Side-chain swaps in an antibody Fv designed against a bacterial RidA family protein

The starting design was an antibody Fv whose heavy and light chain loops lay across a helix, a strand and an adjoining loop of a bacterial RidA family protein. All structures were computed, and each reported effect rested on a prediction of the interface, not on a measurement.

Target sequence: MKRQSVYTGKPVEKKYQYAPGVVARKAGLLFVAGQAGWDENGDIVGVGDPTAQARQAFENLKAVLERAGASLADVVKETEYVTDLALYRDIARVRKDYFPDNFPAATLVEVKGLFKKGQVFEIEAIAVVE

Starting design: VH: EVQLVESGGGVVQPGRSLRLSCAASGFTFSSHHMHWVRQAPGKGPEWVAVIIAKTGRTHSADSVKGRFTISRDNSFNTLYLQMNSLGPEDTAVYYCARETNISSGDNIIAVIDFWGQGTLVTVSS VL: QSVLTQPPSVSGAPGQRVTISCTGSSSNNGIIYFVHWYQQLPGRAPKLLIFDNNKRPSGVPDRFSGSKSGTSASLAITGLQTEDEAYYYCQSVGSKDFEKVFGGGTKVTVL

Folding the sequences together gives this model.
């Protein structure tokens, strides 16, 4: 089965041992690695501002999808990780801006912590691709 | 054969507007992210804006944000740049550029692989 | 201004080797990891010469080669020919999604 890695070219994508996206060509699926609300160097945007972090994470997700020729409309599954369920309403408002209809299968889960200091949100996704 | 032909450049006074066009042929225009890149006299190229193939989303350089708008018409294979509130710093040759996904080993990378000949915009009083 | 620095000019006699450097500012923006090179002949459009640091598109002679080390990239032209007289630009990614960042360009003069 043929697979291809997808990079947007930001330095953070080479800083750690992962690919931002991987296409399983025969299956027609794109797996997007967890996207934090970080900038091109891996620094969290909007520490203390969960809405800003979530927006940046969704923008990072869009960039990987678009590099692969896909869009948010092609996402069939997404999983959201938060450090505090009290953030749910803020996250849901952000999610509505990015998934306004044709909703993907979704999971939201509270976790003990995320990779970067000050990080409160992360999203991963599976999309269909040609 | 891939072609990108820019038009609409000229001499304009500061504060005025211009609309650039880029006629594309020889490839499936609607499948490619398209860019405008400008080159001021004696300087290297400066990225201006991109429009995303599938979604029509746009991104632009801070230096032109709010003044310039990139758009496309897939029915006519044409890319546009609406330039408002022009100033002397906008004087440049404006290139239409195609972005293409290229295989590099097991990776897909994107690169600008074709440029038009450019159209000159001169902003002077 | 460009965040990628190139020498303004280099020169060589036919048959010689010339190199063009492309240096990022500090190493923190990723600019140096995916470097592409463009050739712009006088009065012509830029043309892709090298992509992904060291790869040649079909039709580009093997006397053109690219390399990258740390915060610096280099384009080498061996067996310099008169038709190589042109401007050469390096290009990498910027901080915004889909943003491209270019060097200021290097004029290669064939003596």
């Amino acid at each position: 089965m043929k697979r291809q890695s997808v990079y947007t070219g930001k330095p953070v994508e080479k800083k750690y041992q992962y690919a931002p996206g991987v296409v399983a060509r025969k299956a027609g699926l794109l797996f997007v690695a967890g996207q934090a609300g970080w900038d091109e160097n891996g620094d969290i945007v909007g520490v203390g501002d969960p809405t800003a972090q979530a927006r940046q994470a969704f923008e990072n997700l869009k960039a990987v999808l678009e590099r692969a020729g896909a869009s948010l409309a092609d996402v069939v599954k997404e999983t959201e990780y938060v450090t505090d369920l009290a953030l749910y309403r803020d996250i849901a408002r952000v999610r509505k801006d990015y998934f306004p209809d044709n909703f993907p299968a979704a999971t939201l889960v509270e976790v003990k912590g995320l990779f970067k200091k000050g990080q409160v949100f992360e999203i991963e996704a599976i999309a269909v691709v040609e | 054969e891939v072609q990108l032909v820019e038009s609409g450049g000229g001499v304009v006074q500061p504060g005025r507007s211009l609309r650039l066009s880029c006629a594309a042929s020889g490839f499936t225009f609607s499948s490619h992210h398209m860019h405008w890149v400008r080159q001021a006299p004696g300087k290297g190229p400066e990225w201006v804006a991109v429009i995303i193939a599938k979604t029509g989303r746009t991104h632009s350089a801070d230096s032109v944000k709010g003044r310039f708008t990139i758009s496309r018409d897939n029915s006519f294979n044409t890319l546009y740049l609406q330039m408002n509130s022009l100033g002397p710093e906008d004087t440049a040759v404006y290139y239409c550029a195609r972005e293409t996904n290229i295989s590099s080993g097991d990776n897909i990378i994107a690169v600008i692989d074709f440029w038009g000949q450019g159209t000159l915009v001169t902003v002077s009083s | 201004q460009s965040v990628l620095t190139q020498p303004p000019s280099v020169s060589g006699a036919p048959g010689q080797r010339v190199t063009i450097s492309c240096t990022g500012s500090s190493s923190n923006n990723g600019i140096i990891y995916f470097v592409h090179w463009y050739q712009q002949l006088p009065g012509r459009a830029p043309k892709l010469l090298i992509f992904d640091n060291n790869k040649r598109p079909s039709g580009v002679p093997d006397r053109f080669s690219g390399s990258k080390s740390g915060t610096s990239a280099s384009l080498a032209i061996t067996g310099l020919q008169t038709e190589d007289e042109a401007y050469y630009y390096c290009q990498s990614v910027g901080s915004k999604d889909f943003e491209k960042v270019f060097g200021g360009g290097t004029k290669v003069t064939v003596l």

Residues were numbered sequentially along each chain, without an antibody numbering scheme. Heavy CDR-H2 faced the target helix bearing Glu59, Lys62, Glu66 and Arg67. Heavy CDR-H3 reached Arg67 and also formed backbone hydrogen bonds with Ser5 on the target strand. The light chain covered target Tyr7 to Lys14, while its CDR-L3 extended to the helix. Each variant was compared with the parent sequence, meaning the best design at that point.

1. Heavy Arg57Met replaced a CDR-H2 residue that formed salt bridges with target Glu59 and Glu66 and lay against the like-charged Lys62. The swap was predicted to loosen the grip on the target greatly and was discarded. No reliable pose emerged. Methionine is long and flexible but uncharged, so the loss of pairing with the glutamates was the likely cause.

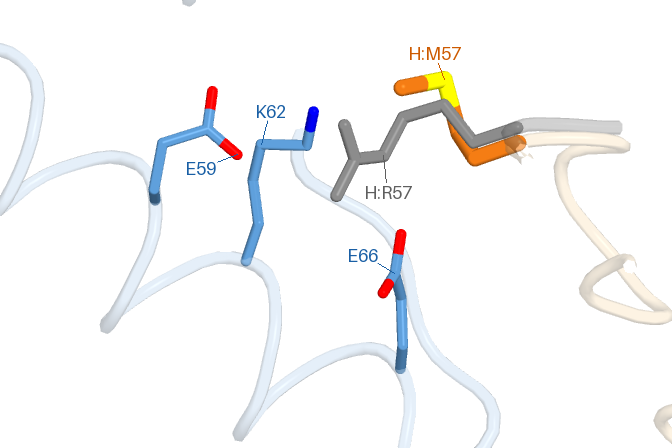
Heavy Arg57Met beside target Glu59, Lys62 and Glu66, with the old side chain gray, the new one orange and target residues blue. Dashes in these pictures mark polar contacts in a single prediction; the discussion ignores those that don't recur across predictions.

2. Heavy Glu99Pro and light Asp97Trp were made together. In CDR-H3, Glu99 had paired with target Arg67; in CDR-L3, Asp97 had paired with Lys10, touched Ala63 and sat near Glu59. Predicted affinity declined, and the parent was retained. The variant could not be placed confidently. Each swap removed a salt-bridging carboxylate, a plausible cost, but their effects could not be separated.

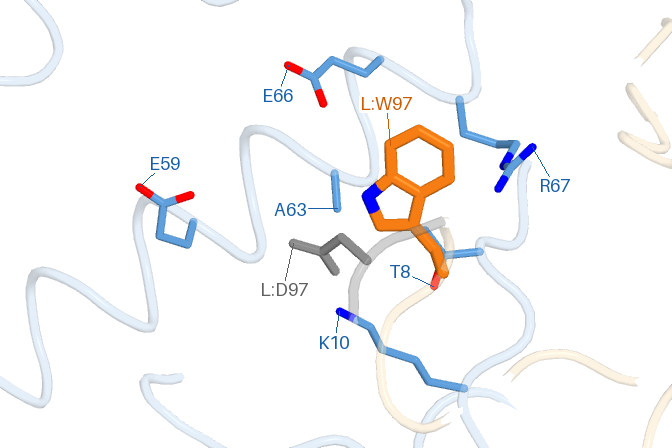
Light Asp97Trp, laid onto the parent's pose, with target Thr8, Lys10, Glu59, Ala63, Glu66 and Arg67.

3. Heavy Thr55Arg altered a residue that only grazed target Glu66 and Ser71, while heavy Arg57Asp reversed the charge facing Glu59 and Glu66. Modelled binding was worse than the parent's, and neither swap was kept. The pose was uncertain. Aspartate may have repelled the glutamates, and any benefit from a nearby arginine was evidently insufficient.

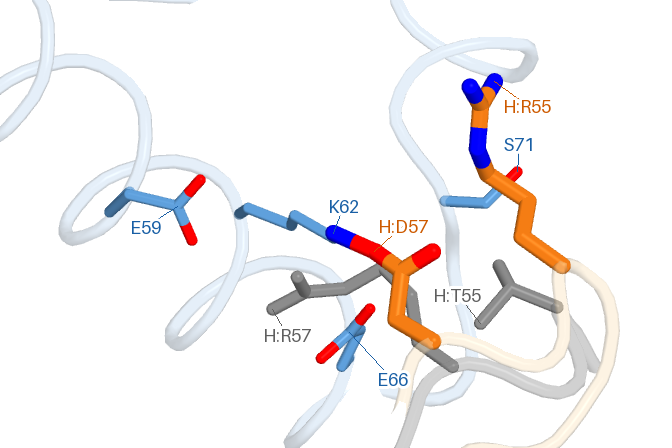
Heavy Thr55Arg and Arg57Asp with target Glu59, Lys62, Glu66 and Ser71.

4. Heavy Ile52Thr changed a CDR-H2 side chain that rested against target Glu66. The prediction classed it as strongly affinity-reducing, and it was dropped. No dependable pose was obtained. Threonine keeps the branching but is smaller and polar, and probably covered the glutamate's aliphatic stem less well.

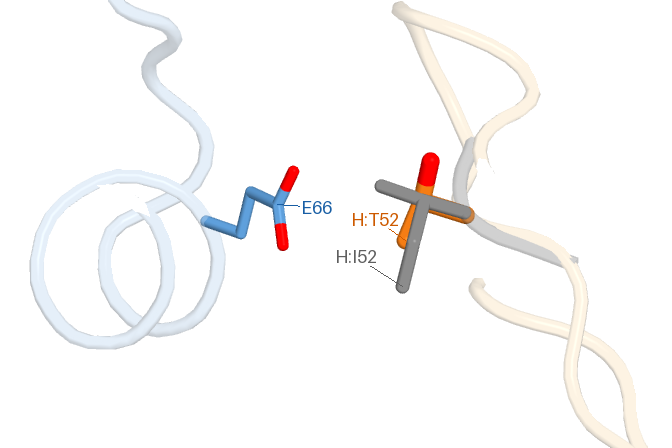
Heavy Ile52Thr, laid onto the parent's pose, with target Glu66.

5. Light Gly30Leu, at a CDR-L1 position without steady target contact, accompanied light Phe98Gly, which removed a CDR-L3 ring lying against target Glu66 and Arg67. This variant was expected to bind less well, so the parent stood. Its placement was unresolved. Either lost packing at position 98 or loop strain from replacing Gly30 could have been responsible.

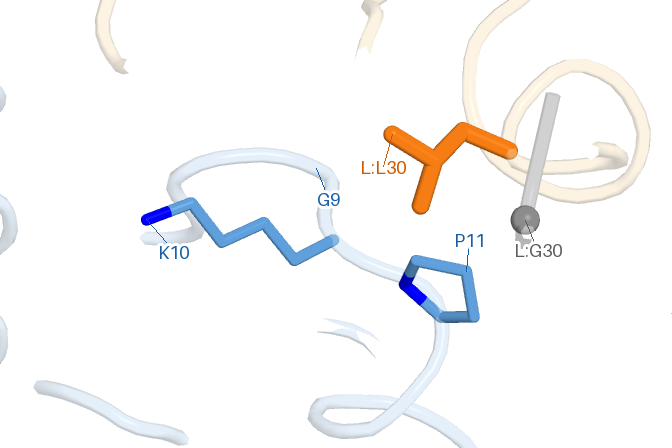
Light Gly30Leu with target Gly9, Lys10 and Pro11.

6. Heavy Ile52Met returned to the residue resting on target Glu66, this time with an unbranched hydrophobic side chain. The predicted grip weakened sharply, and the swap was set aside. Again there was no trustworthy pose. Together with the threonine result, this suggested that the site needed both the shape and the nonpolar character of isoleucine.

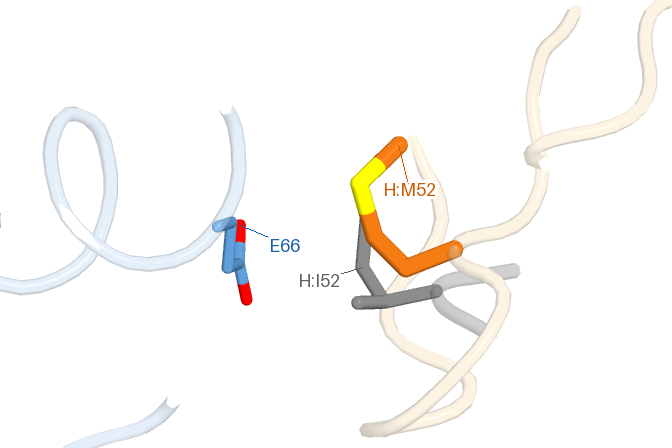
Heavy Ile52Met with target Glu66.

7. Heavy Asn101Pro replaced a CDR-H3 residue that just brushed target Arg67. Computed affinity fell, leaving the parent in place. Proline made no persistent target contact, and light Phe34 lost its packing on target Gly9. Since asparagine had touched so little, proline's restriction of the loop backbone was a plausible explanation.

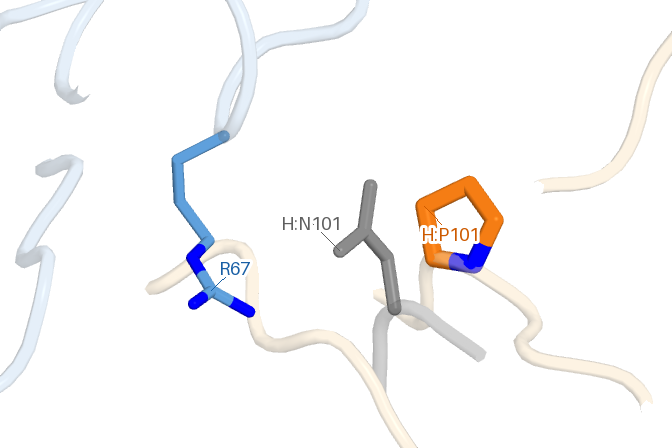
Heavy Asn101Pro with target Arg67.

8. Light Val93Leu and light Lys100Gln were combined in CDR-L3, where Val93 had rested on target Gly9 and Lys100 had sat near the like-charged Arg67. Modelled binding was far better, and the variant became the parent sequence. Leu93 still lay on Gly9, while Gln100 had no lasting target contact. Heavy Thr55 gained packing and a hydrogen bond with target Glu66, and the heavy Gly105 backbone bonded to Gln4. Packing was lost between heavy Ala110 and Arg67, light Tyr33 and Pro11, and light Phe34 and Gly9. Relief of charge repulsion and a better fit over Gly9 were both plausible, but neither swap was tested alone.

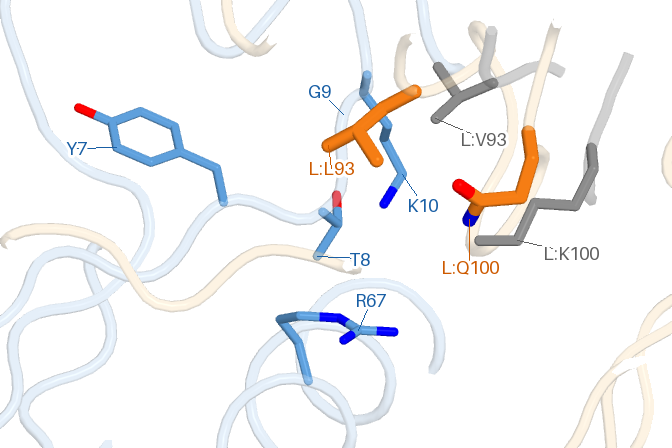
Light Val93Leu and Lys100Gln with target Tyr7, Thr8, Gly9, Lys10 and Arg67.

9. Heavy Thr55Ala removed the hydroxyl of a residue now hydrogen-bonded to target Glu66, and heavy Arg57Tyr replaced the partner of Glu59 and Glu66. The pair was computed to be strongly affinity-reducing and was not retained. No convincing pose was found. Loss of the positive charge fitted all the variants at position 57, although Thr55Ala may have contributed.

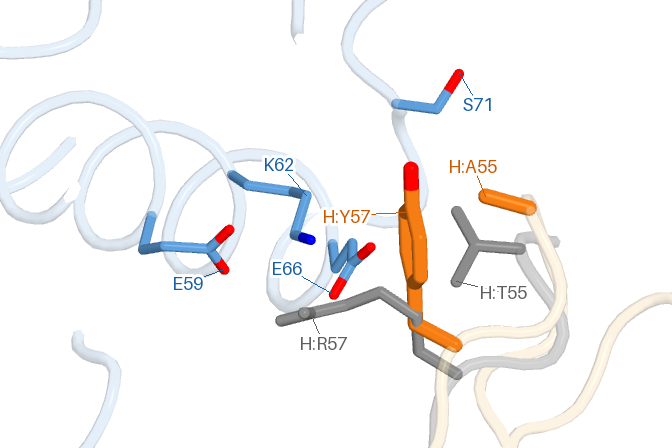
Heavy Thr55Ala and Arg57Tyr with target Glu59, Lys62, Glu66 and Ser71.

10. Heavy Asn101Leu revisited a CDR-H3 residue that had no steady target contact in this parent. The variant was predicted to bind better and became the new parent sequence. Leu101 only skimmed target Arg67, Ala68 and Gly69. Elsewhere, the heavy Asn107 backbone bonded to target Gln4, light Tyr33 met Tyr7 and light Lys96 met Glu40, while heavy Thr55 released Glu66 and heavy Lys54 left Ala70. Leucine's own contacts explained little; it may have helped seat the loop without the backbone restriction of proline.

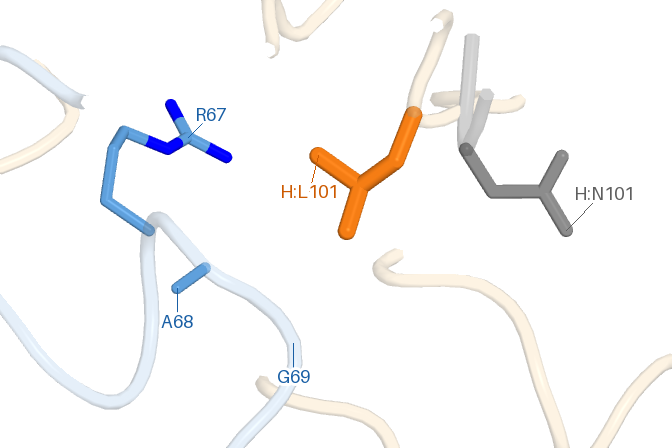
Heavy Asn101Leu with target Arg67, Ala68 and Gly69.

11. Light Tyr33Phe took the hydroxyl from a CDR-L1 ring touching target Tyr7, and light Lys96Pro replaced a CDR-L3 residue touching Glu40. Together they loosened the modelled grip, and both were abandoned. Phe33 spread over Tyr7, Gly9, Lys10 and Lys14, but Pro96 made no stable contact. Heavy His33 lost its hydrogen bond to the target Glu66 backbone, and light Ser95 left Pro11. Proline may have distorted CDR-L3, though its effect was not isolated.

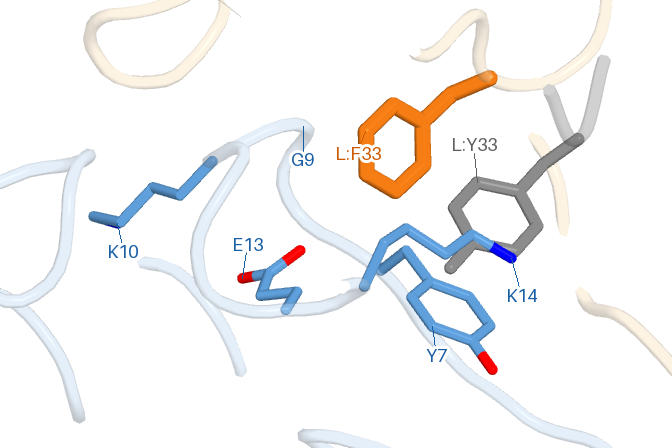
Light Tyr33Phe with target Tyr7, Gly9, Lys10, Glu13 and Lys14.

12. Light Ser27Phe enlarged a CDR-L1 residue that made no regular contact with the target. Predicted affinity hardly departed from that of the parent, which was kept. The ring barely reached target Lys14 and was presumably too peripheral to bury useful surface.

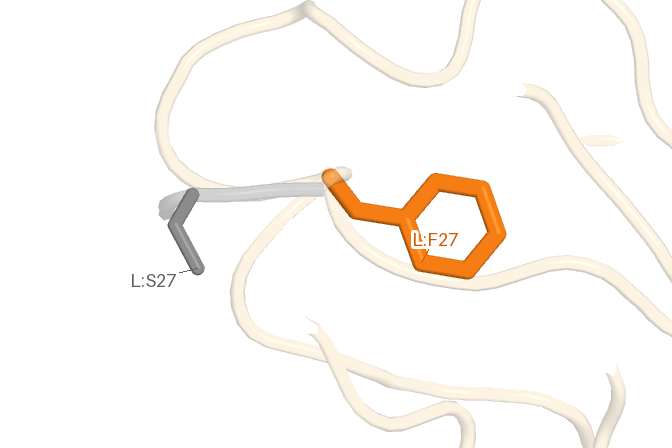
Light Ser27Phe, with the old binder laid onto the new pose and no target residue close enough to be drawn.

13. Heavy Ile108Val shortened a CDR-H3 residue that packed against target Gln4, Val6 and Val23 and bonded to Ser5 backbone to backbone, while light Tyr33Asn removed the ring touching Tyr7. Computed binding was roughly equivalent, and the parent was unchanged. Val108 lost Val23 but kept its other contacts, and Asn33 merely grazed Gly9. Unless the swaps offset each other, neither the Val23 contact nor the ring was essential.

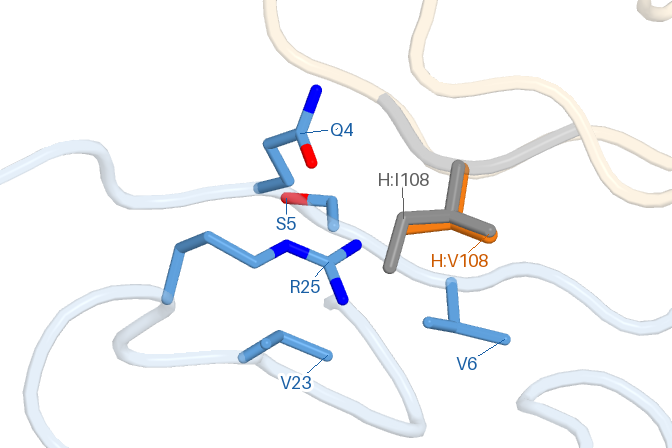
Heavy Ile108Val with target Gln4, Ser5, Val6, Val23 and Arg25.

14. Light Phe98Leu exchanged the ring lying on target Glu66 and Arg67 for an aliphatic group. It was predicted to be approximately affinity-neutral and was not adopted. Leucine preserved those contacts and added Ala63, suggesting that nonpolar bulk sufficed here without aromaticity.

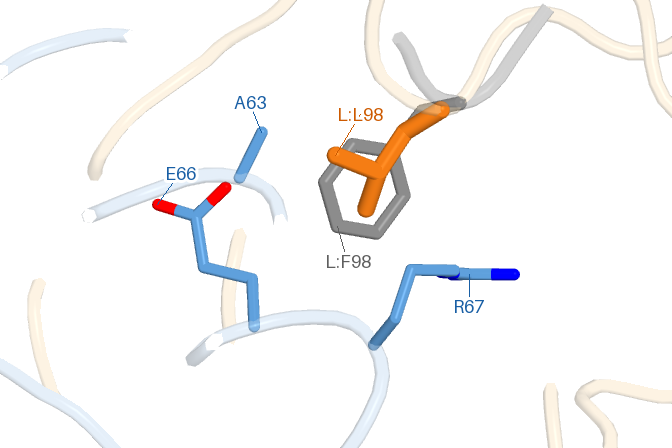
Light Phe98Leu with target Ala63, Glu66 and Arg67.

15. Light Asp97Tyr replaced the residue that paired with target Lys10 and touched Ala63. The variant was expected to bind worse, and the parent was retained. Tyrosine packed against Thr8, Ala63 and Arg67 and hydrogen-bonded to Glu66 and to the backbone of Ala63 and Arg67. Heavy Ala110 also regained Arg67, and light Tyr33 met Lys14. These additions apparently did not repay the lost salt bridge, in keeping with the earlier tryptophan-containing variant.

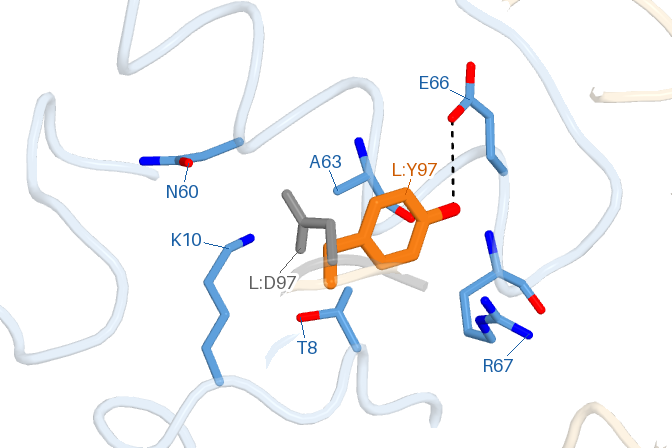
Light Asp97Tyr with target Thr8, Lys10, Asn60, Ala63, Glu66 and Arg67.

The best design overall was variant 10, carrying light Val93Leu, light Lys100Gln and heavy Asn101Leu. It had a confidently modelled interface and was predicted to bind far better than the starting design.

Final design: VH: EVQLVESGGGVVQPGRSLRLSCAASGFTFSSHHMHWVRQAPGKGPEWVAVIIAKTGRTHSADSVKGRFTISRDNSFNTLYLQMNSLGPEDTAVYYCARETLISSGDNIIAVIDFWGQGTLVTVSS VL: QSVLTQPPSVSGAPGQRVTISCTGSSSNNGIIYFVHWYQQLPGRAPKLLIFDNNKRPSGVPDRFSGSKSGTSASLAITGLQTEDEAYYYCQSLGSKDFEQVFGGGTKVTVL

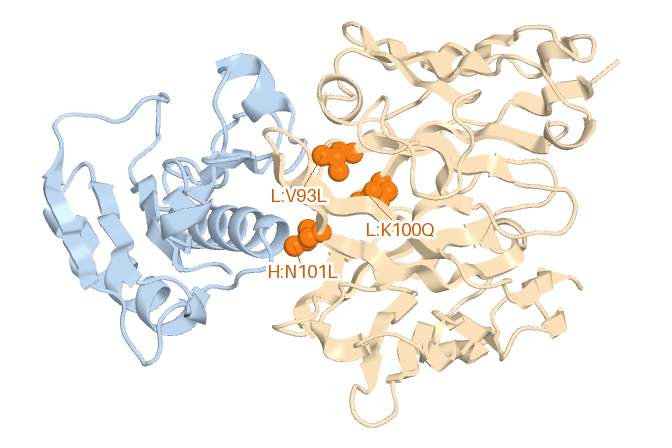
The whole final complex, with the target pale blue, the binder pale orange and side chains differing from the start as orange spheres.

The predictions favored a binder that matched the charges on and near the target helix. The clearest preferences were arginine at heavy 57 facing Glu59 and Glu66, isoleucine at heavy 52 against Glu66, and aspartate at light 97 facing Lys10. Heavy Glu99 paired with Arg67 and heavy Lys54 with Asp74, although the former was changed only in combination and the latter never. Light 98 accepted phenylalanine or leucine over the helix, and CDR-H3 held the target strand largely through backbone hydrogen bonds, with isoleucine or valine at heavy 108. Leucine was favored at heavy 101, as was the combination of light Leu93 over Gly9 with an uncharged light Gln100. The predictions argued against trading salt bridges for bulk, against reshaping heavy Ile52, and against proline at the CDR3 positions tried, most directly at heavy 101.